A binder at this site has to cover exposed leucine, isoleucine, methionine and phenylalanine side chains while accommodating the charged and polar groups among them. Burying a greasy surface is generally favorable, but a polar group stripped of water needs a new partner. The target is an iron transporter from Fastidiosibacteraceae, possibly one domain of it, and the binder is a nanobody with three binding loops, CDR1 to CDR3.

Target sequence: MNIKTKQNYKILGFNDNCPRNYMQKLLSLGFIPGETFYIAKKALFGNPYHISIKNFSVSLRKSEILYMQVQAL

Starting nanobody: QVQLVESGGGVVQPGRSLRLSCAASGFTDSNSVMGWYRQAPGKQRELVARIYPLTGRTTYADSVKGRFTISRDNSKNTMYLQMNSLKPEDTAVYYCAALVMYGWPKFDWHWGQGTQVTVSS

Here is the predicted structure of the unmutated complex.
Amino acid sequence: MNIKTKQNYKILGFNDNCPRNYMQKLLSLGFIPGETFYIAKKALFGNPYHISIKNFSVSLRKSEILYMQVQAL
Amino acid sequence: QVQLVESGGGVVQPGRSLRLSCAASGFTDSNSVMGWYRQAPGKQRELVARIYPLTGRTTYADSVKGRFTISRDNSKNTMYLQMNSLKPEDTAVYYCAALVMYGWPKFDWHWGQGTQVTVSS
Repeated sequence: MNIKTKQNYKILGFNDNCPRNYMQKLLSLGFIPGETFYIAKKALFGNPYHISIKNFSVSLRKSEILYMQVQAL
Repeated sequence: QVQLVESGGGVVQPGRSLRLSCAASGFTDSNSVMGWYRQAPGKQRELVARIYPLTGRTTYADSVKGRFTISRDNSKNTMYLQMNSLKPEDTAVYYCAALVMYGWPKFDWHWGQGTQVTVSS
């Protein structure tokens, strides 16, 4: 999956390989199916990604984003 | 078996205040997202406010911003909605809700029974 910066995404769900603890963390941060988030930028070496969701700023690693099923908007 | 029990609803005049409570039990994750939703007659259930215990952040529907405050007392496992400057359009059944994981990868919103709030002259 190609993750692009300056891009809005809609969360569709979680991949089958998503560990339970990562899914719980993502849900607790507000990454809930049906919600939208915006990837603003990424760090120099590709991690972390800087994300805006529900007026929160959150940093996620690429591997954490890739556990989600997302739709580019 | 998560249980959410709302209380504090009633009939009040416009401009008055009410405080709703949601007693929660049976949670396996104290960081579960919680919120208040409402459903007016003939309308779909809509989000009023959410609280994200992991970060302490809260969000509000535009229609209630500045008038309603969501909070949670973790020691009592109780969520509150302080509703100030109530308007007739706030009339609805208010539900507390929590996002519950009931099996990997399955989760869904768990709902209380609802409490009626009626704002009328």

All structures and effects on binding described here are computed, and none has been tested by experiment. Numbering runs sequentially along each chain, and residues belong to the nanobody unless identified as the target's. Each round mutates the working design, the best variant so far, and is compared with it.

## Round 1: N31S and L99Y

What happens when N31S in CDR1 is combined with L99Y in CDR3?

Predicted affinity falls sharply. In the starting design, the backbone of Asn31 hydrogen-bonds to target Ser28, and Leu99 rests against target Leu27 and Ile32. The variant cannot be placed reliably on the target. Tyrosine may be too bulky for the leucine's spot, but the two mutations cannot be judged separately, and both are dropped.

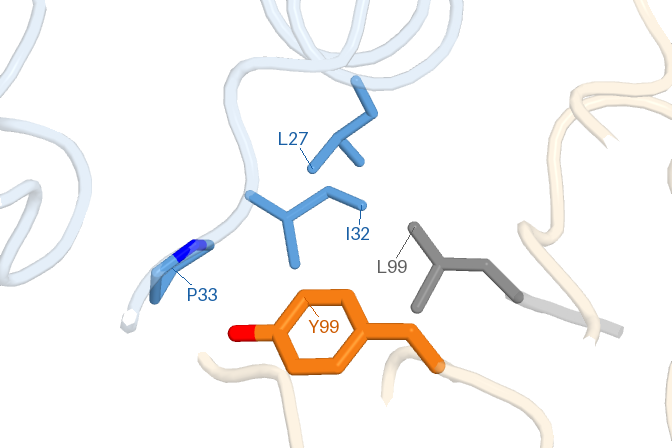
L99Y is shown with target Leu27, Ile32 and Pro33, with the old side chain gray, the new one orange and target residues blue. Each close-up shows one of several predicted models, with close polar atoms joined by dashes; the text follows the consensus of the predictions, so the two can differ.

## Round 2: V33E

How does a negative charge in CDR1, from V33E, affect the design?

It is predicted to diminish binding greatly. Val33 sits against target Ser28, whereas the glutamate variant has no dependable binding geometry. A longer, charged side chain probably costs too much to bury here, so valine stays.

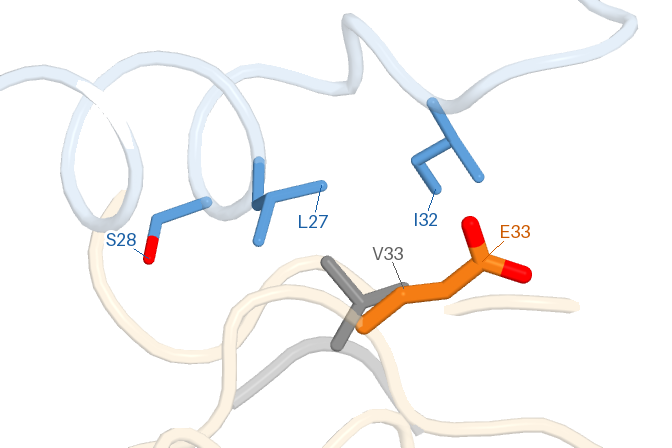
V33E is overlaid on the earlier pose beside target Leu27, Ser28 and Ile32.

## Round 3: L54G and W104H

What comes of shrinking two side chains, with L54G in CDR2 and W104H in CDR3?

The pair is predicted to boost binding, and both enter the working design. Leu54 lay against target Ser28 and Leu29, while glycine only grazes that serine. His104 keeps tryptophan's hydrogen bond to the backbone of target Cys18 and its packing against target Arg20 and Met23, but no longer packs against target Asp16 or Cys18.

Elsewhere, Asn31 shifts its hydrogen bond to target Gln24, Val33 moves to target Leu27, Arg50 reaches target Ile32, and Tyr52 leaves target Leu29. Smaller residues may let the nanobody settle differently, though neither mutation can be credited alone.

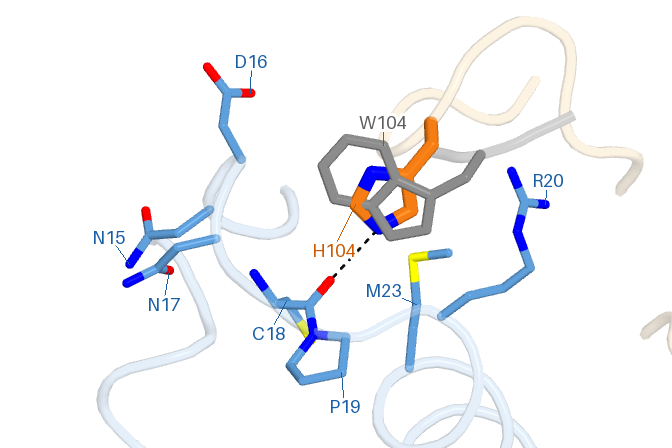
W104H is shown with target residues including Asp16, Cys18, Arg20 and Met23.

## Round 4: W109L

Does trading a CDR3 ring for a branched chain, in W109L, make a difference?

The variant is predicted to bind worse and is set aside. Trp109 only brushes target Ile32, and leucine makes no lasting contact. Tyr52 and Thr59 also lose their hold on target Phe56, suggesting that the tryptophan helps orient the wider binding surface.

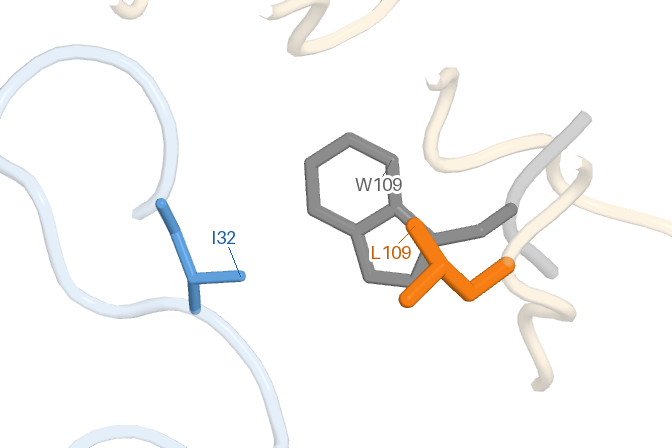
W109L is shown beside target Ile32.

## Round 5: R57Y

How does the design respond to R57Y in CDR2?

Predicted affinity falls steeply, so Arg57 remains. The arginine lies against target Phe56, and with tyrosine no convincing complex emerges. Arginine's long chain and flat, positive tip can pair well with an aromatic ring, a combination that tyrosine may be unable to replace.

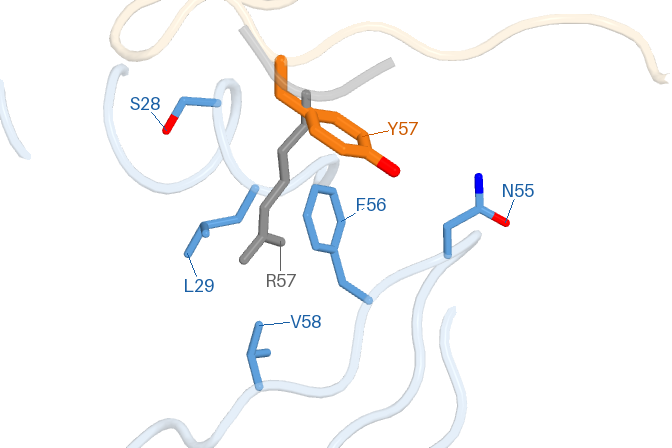
R57Y is shown with target Ser28, Leu29, Asn55, Phe56 and Val58.

## Round 6: M101Q

What follows when M101Q makes CDR3 more polar?

Predicted affinity rises, and Gln101 is carried forward. Met101 packed against target Met23, while glutamine makes only glancing contact with target Arg20 and Met23. Meanwhile, Leu99 gains contact with target Ile32 as Tyr52 loses it. A polar residue may suit the neighborhood of the target's arginine, although the contacts give no clear explanation.

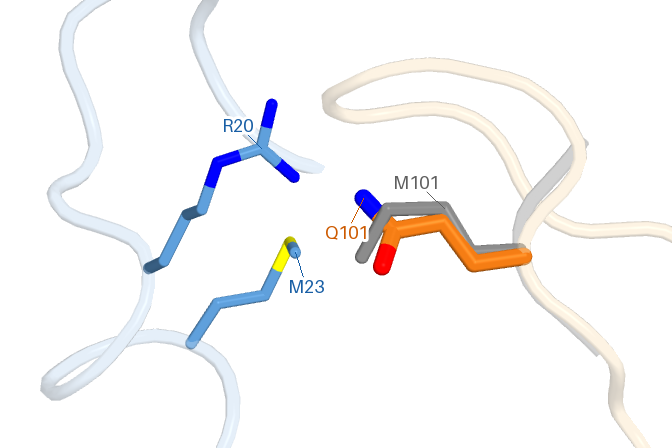
M101Q is shown beside target Arg20 and Met23.

## Round 7: N31L

What does N31L, which replaces a CDR1 amide with a similarly sized hydrocarbon, do?

It is predicted to diminish binding severely and is rejected. Asn31 hydrogen-bonds to target Gln24 through its own backbone, which leucine could do in principle, yet the variant has no trustworthy placement. Side-chain polarity may help hold the loop in a suitable shape.

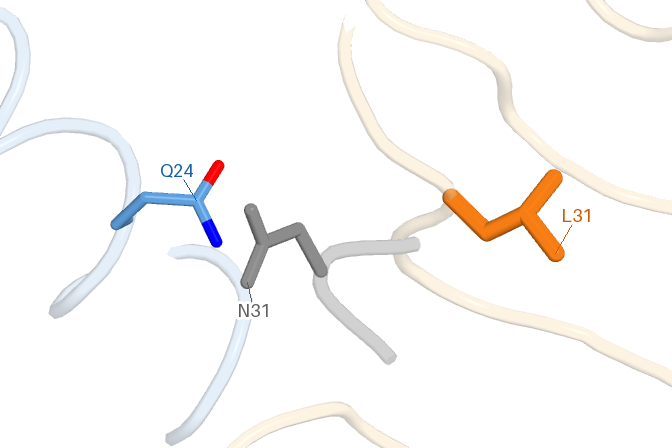
N31L is overlaid on the earlier pose beside target Gln24.

## Round 8: R50K

How does one positive residue compare with another when CDR2 receives R50K?

The lysine version is predicted to bind worse, and Arg50 is kept. Arginine forms a salt bridge with target Glu35 and leans on target Ile32, despite the like charge of target Lys54 nearby. Lysine preserves only the bridge. Leu99 also loses target Ile32, while Tyr52 gains it. Arginine's broad tip apparently supplies useful packing as well as charge.

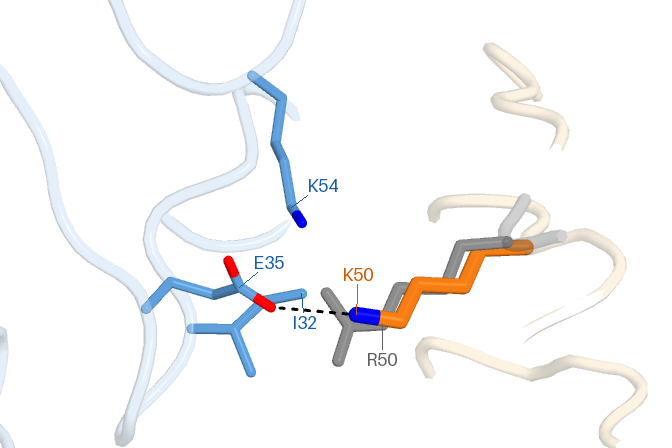
R50K is shown with target Ile32, Glu35 and Lys54.

## Round 9: Y52R

What is the effect of Y52R in CDR2?

Predicted affinity falls a long way, leaving the working design unchanged. Tyr52 covers target Ser28, Gly30 and Phe56, while the arginine variant finds no reliable fit. Because glycine leaves the target's backbone exposed, a flat ring probably suits this surface better than a flexible, charged chain.

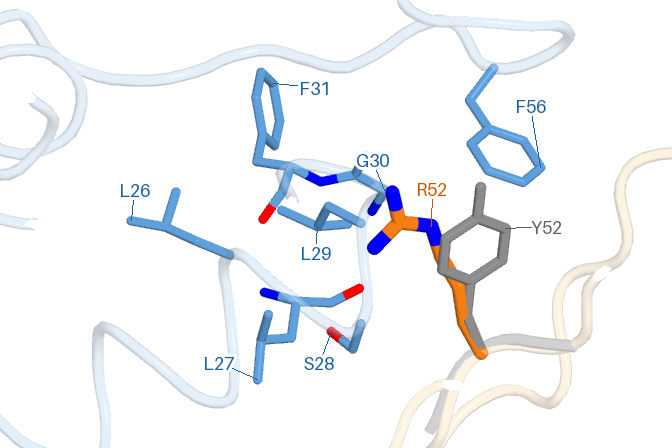
Y52R is overlaid on the earlier pose among target residues including Ser28, Gly30 and Phe56.

## Round 10: Q101E and H104Y

How does CDR3 fare with Q101E and H104Y together?

Predicted affinity is essentially unchanged, and neither is adopted. Glu101 turns a faint contact with target Arg20 into a salt bridge. His104, which by now hydrogen-bonds to the backbone of target Asp16 and Cys18, gives way to a tyrosine that bonds to the backbone of target Cys18, Pro19 and Arg20. Both rings rest on target Arg20 and Met23, but Pro105 loses target Asn15. The new bonds may only repay the cost of displacing water, or the mutations may offset each other.

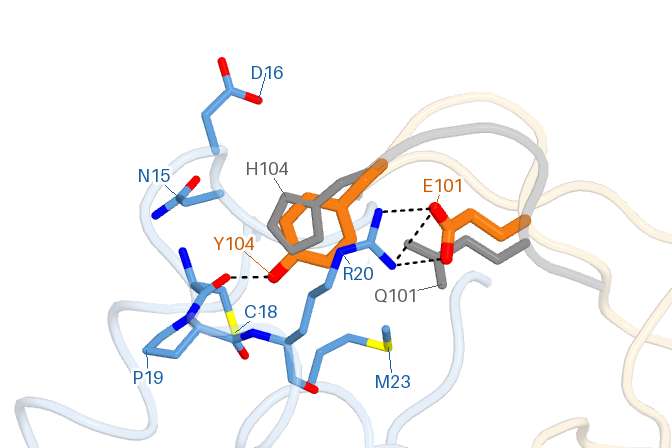
Q101E and H104Y are shown with target Asn15, Asp16, Cys18, Pro19, Arg20 and Met23.

## Round 11: L99I

Does moving a methyl branch in CDR3, through L99I, matter?

The variant is predicted to bind far worse, so leucine stays. Leu99 nestles against target Ile32, but the isoleucine variant cannot be positioned with confidence. Since the two are equal in size and similarly greasy, shape is the likely cause: branching next to the backbone may crowd the loop.

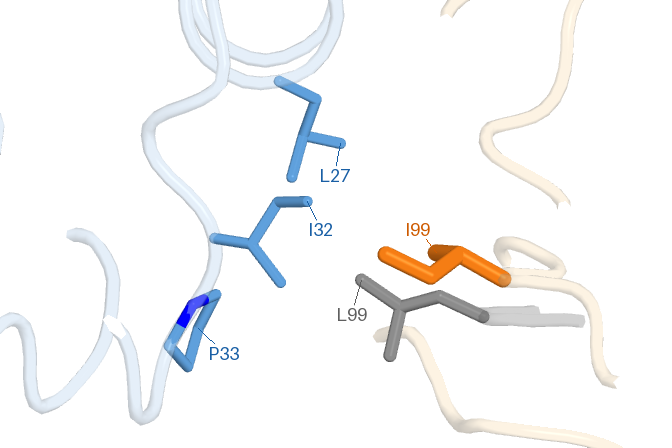
L99I is shown with target Leu27, Ile32 and Pro33.

## Round 12: N31F

What happens when N31F puts an aromatic ring in CDR1?

Predicted affinity falls heavily, and the mutation is discarded. The complex in which Asn31 bonds to target Gln24 gives way to an uncertain arrangement. Together with N31L, this suggests that the position disfavors purely hydrophobic side chains.

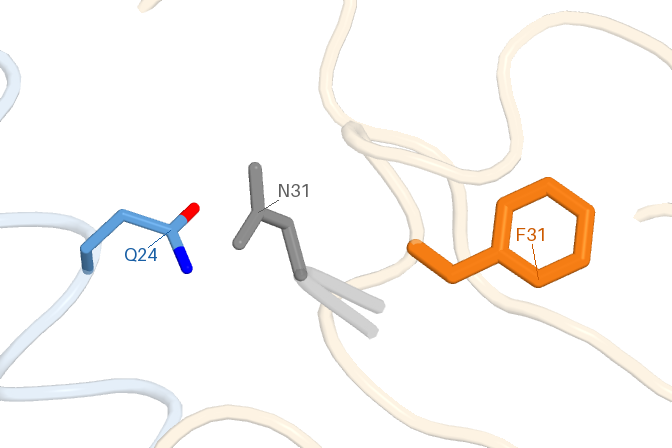
N31F is overlaid on the earlier pose beside target Gln24.

## Round 13: Y52N

How does a small amide, introduced by Y52N, perform in CDR2?

It is predicted to diminish binding drastically, and Tyr52 is retained. Without the ring that spans target Ser28, Gly30 and Phe56, no well-defined complex appears. A long charged replacement and a short neutral one fare alike, which points to the aromatic surface as the useful feature.

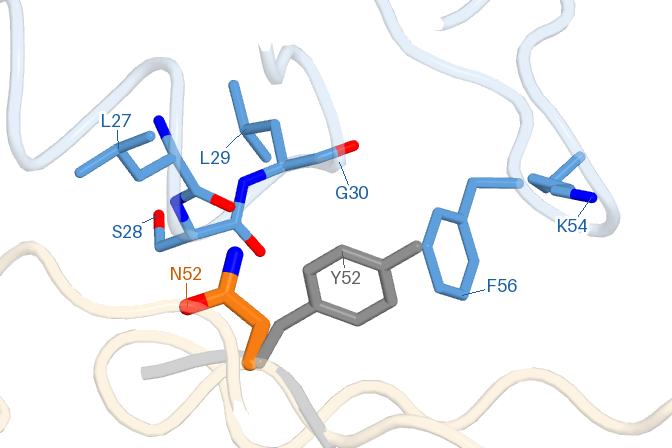
Y52N is overlaid on the earlier pose among target residues including Ser28, Gly30 and Phe56.

## Round 14: T55L

What results from making CDR2 more hydrophobic with T55L?

This variant is predicted to bind better and becomes the working design. Thr55 just skims target Ser28, leucine has no persistent partner on the target, and the other contacts hold. The contacts do not explain the gain, which might arise within the loop itself.

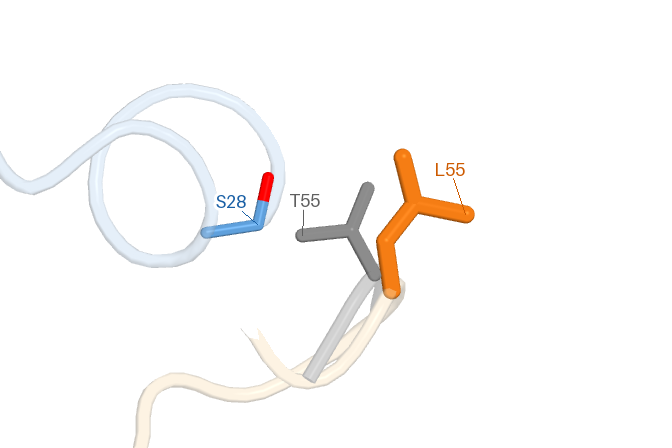
T55L is shown beside target Ser28.

## Round 15: P53Y

What does replacing the CDR2 proline, in P53Y, bring?

Predicted affinity falls sharply, so proline stays. Pro53 fits against target Leu27 and Ser28, whereas tyrosine scarcely reaches the serine. Asp29 gains a salt bridge to target Arg20, and Ser32 moves onto target Leu27 and Ser28. However, Asn31 loses its bond to target Gln24, Arg50 leaves target Ile32, and Tyr52 leaves target Ser28. The compact, rigid proline probably supports a fit that the new contacts cannot make up for.

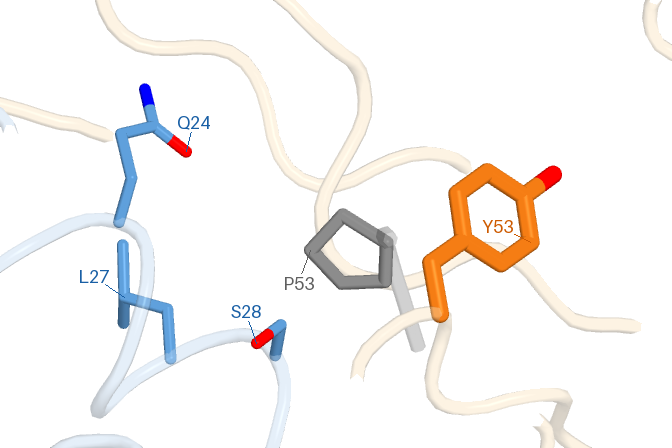
P53Y is shown with target Gln24, Leu27 and Ser28.

## Round 16: D29F

How does exchanging a CDR1 acid for an aromatic residue, with D29F, turn out?

The mutation is predicted to boost binding and joins the working design. Neither Asp29 nor Phe29 touches the target consistently, so direct contacts offer no explanation. A change in loop shape or overall charge is possible.

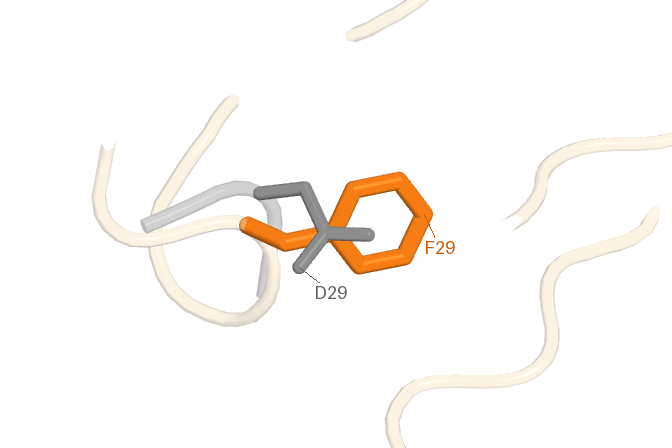
D29F is shown with no target residue close enough to draw.

## Round 17: P105F

What is the consequence of P105F in CDR3?

The nanobody is predicted to bind worse, and Pro105 is kept. Both residues lie against target Phe14, Asn15 and Asp16. Phe107 gains contact with target Pro33, but His104 loses its bond to the backbone of target Asp16 and its packing against target Arg20 and Met23. Proline seems to help by positioning its neighbor.

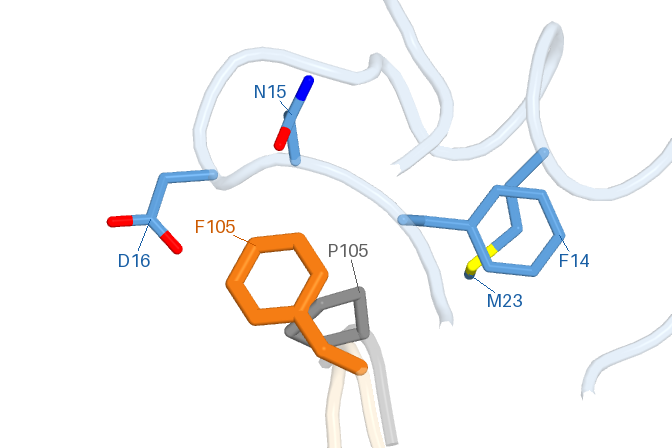
P105F is shown with target Phe14, Asn15, Asp16 and Met23.

## Round 18: R57Q

What changes when R57Q places a neutral amide in CDR2?

Predicted affinity falls greatly, and arginine remains. Like arginine, glutamine rests against target Phe56, although Pro53 loses target Leu27. Merely touching the ring appears insufficient. Both replacements tried here are neutral, consistent with a role for attraction between the positive charge and the aromatic face.

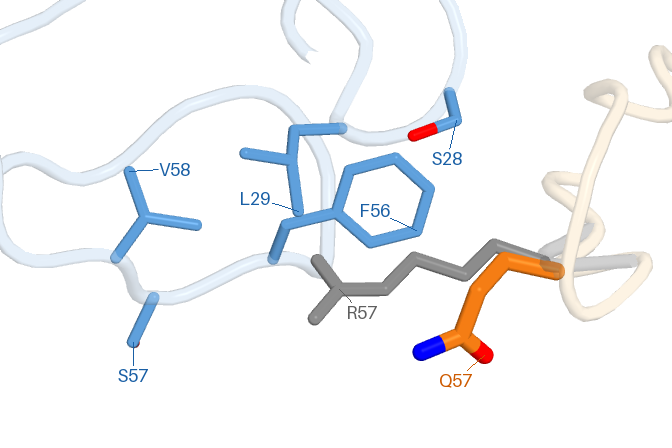
R57Q is shown with target Ser28, Leu29, Phe56, Ser57 and Val58.

## Round 19: N31H

How does histidine behave in CDR1, in N31H?

The variant is predicted to bind about equally well, so Asn31 stays. Both residues pack against target Gln24 and bond to it through their backbone, though Trp109 loses contact with target Ile32. Histidine is tolerated where leucine and phenylalanine were not, suggesting that polarity matters more than size.

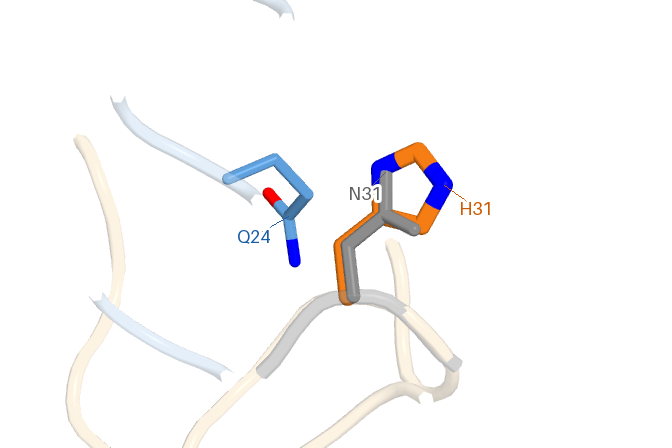
N31H is shown beside target Gln24.

## The resulting design

The best design overall carries D29F, L54G, T55L, M101Q and W104H. It is predicted to bind far better than the start, and its interface is modeled with confidence.

Final nanobody: QVQLVESGGGVVQPGRSLRLSCAASGFTFSNSVMGWYRQAPGKQRELVARIYPGLGRTTYADSVKGRFTISRDNSKNTMYLQMNSLKPEDTAVYYCAALVQYGHPKFDWHWGQGTQVTVSS

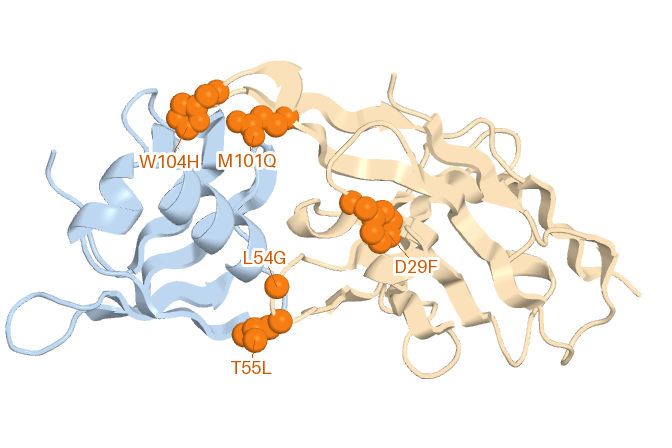
The final complex shows the target in pale blue and the nanobody in pale orange, with side chains that differ from the start as orange spheres.

The predictions favor a binder that covers the target's hydrophobic patches with closely fitting shapes. Val33, Leu99 and Trp109 gather around target Ile32, Pro53 meets target Leu27 and Ser28, and Phe107, never varied, spans target Phe14, Met23 and Leu27. Target Phe56 is best served by aromatic Tyr52 and positive Arg57.

Among polar contacts, the favored arrangement has Arg50 pairing with target Glu35, Thr58 and Thr59 bonding to target Asn55, and His104, supported by Pro105, bonding to the backbone of target Asp16 and Cys18. Asparagine or histidine suits position 31, and a polar residue suits 101. Phe29 and Leu55 are favored without steady contacts, while Gly54 is supported only in combination with His104.

The predictions argue against a negative charge at 33, hydrocarbon side chains at 31, altered branching at 99, bulky rings in place of Pro53 or Pro105, and loss of the ring at 52 or the charge at 57. They favor preserving the existing fit over adding a salt bridge at its expense.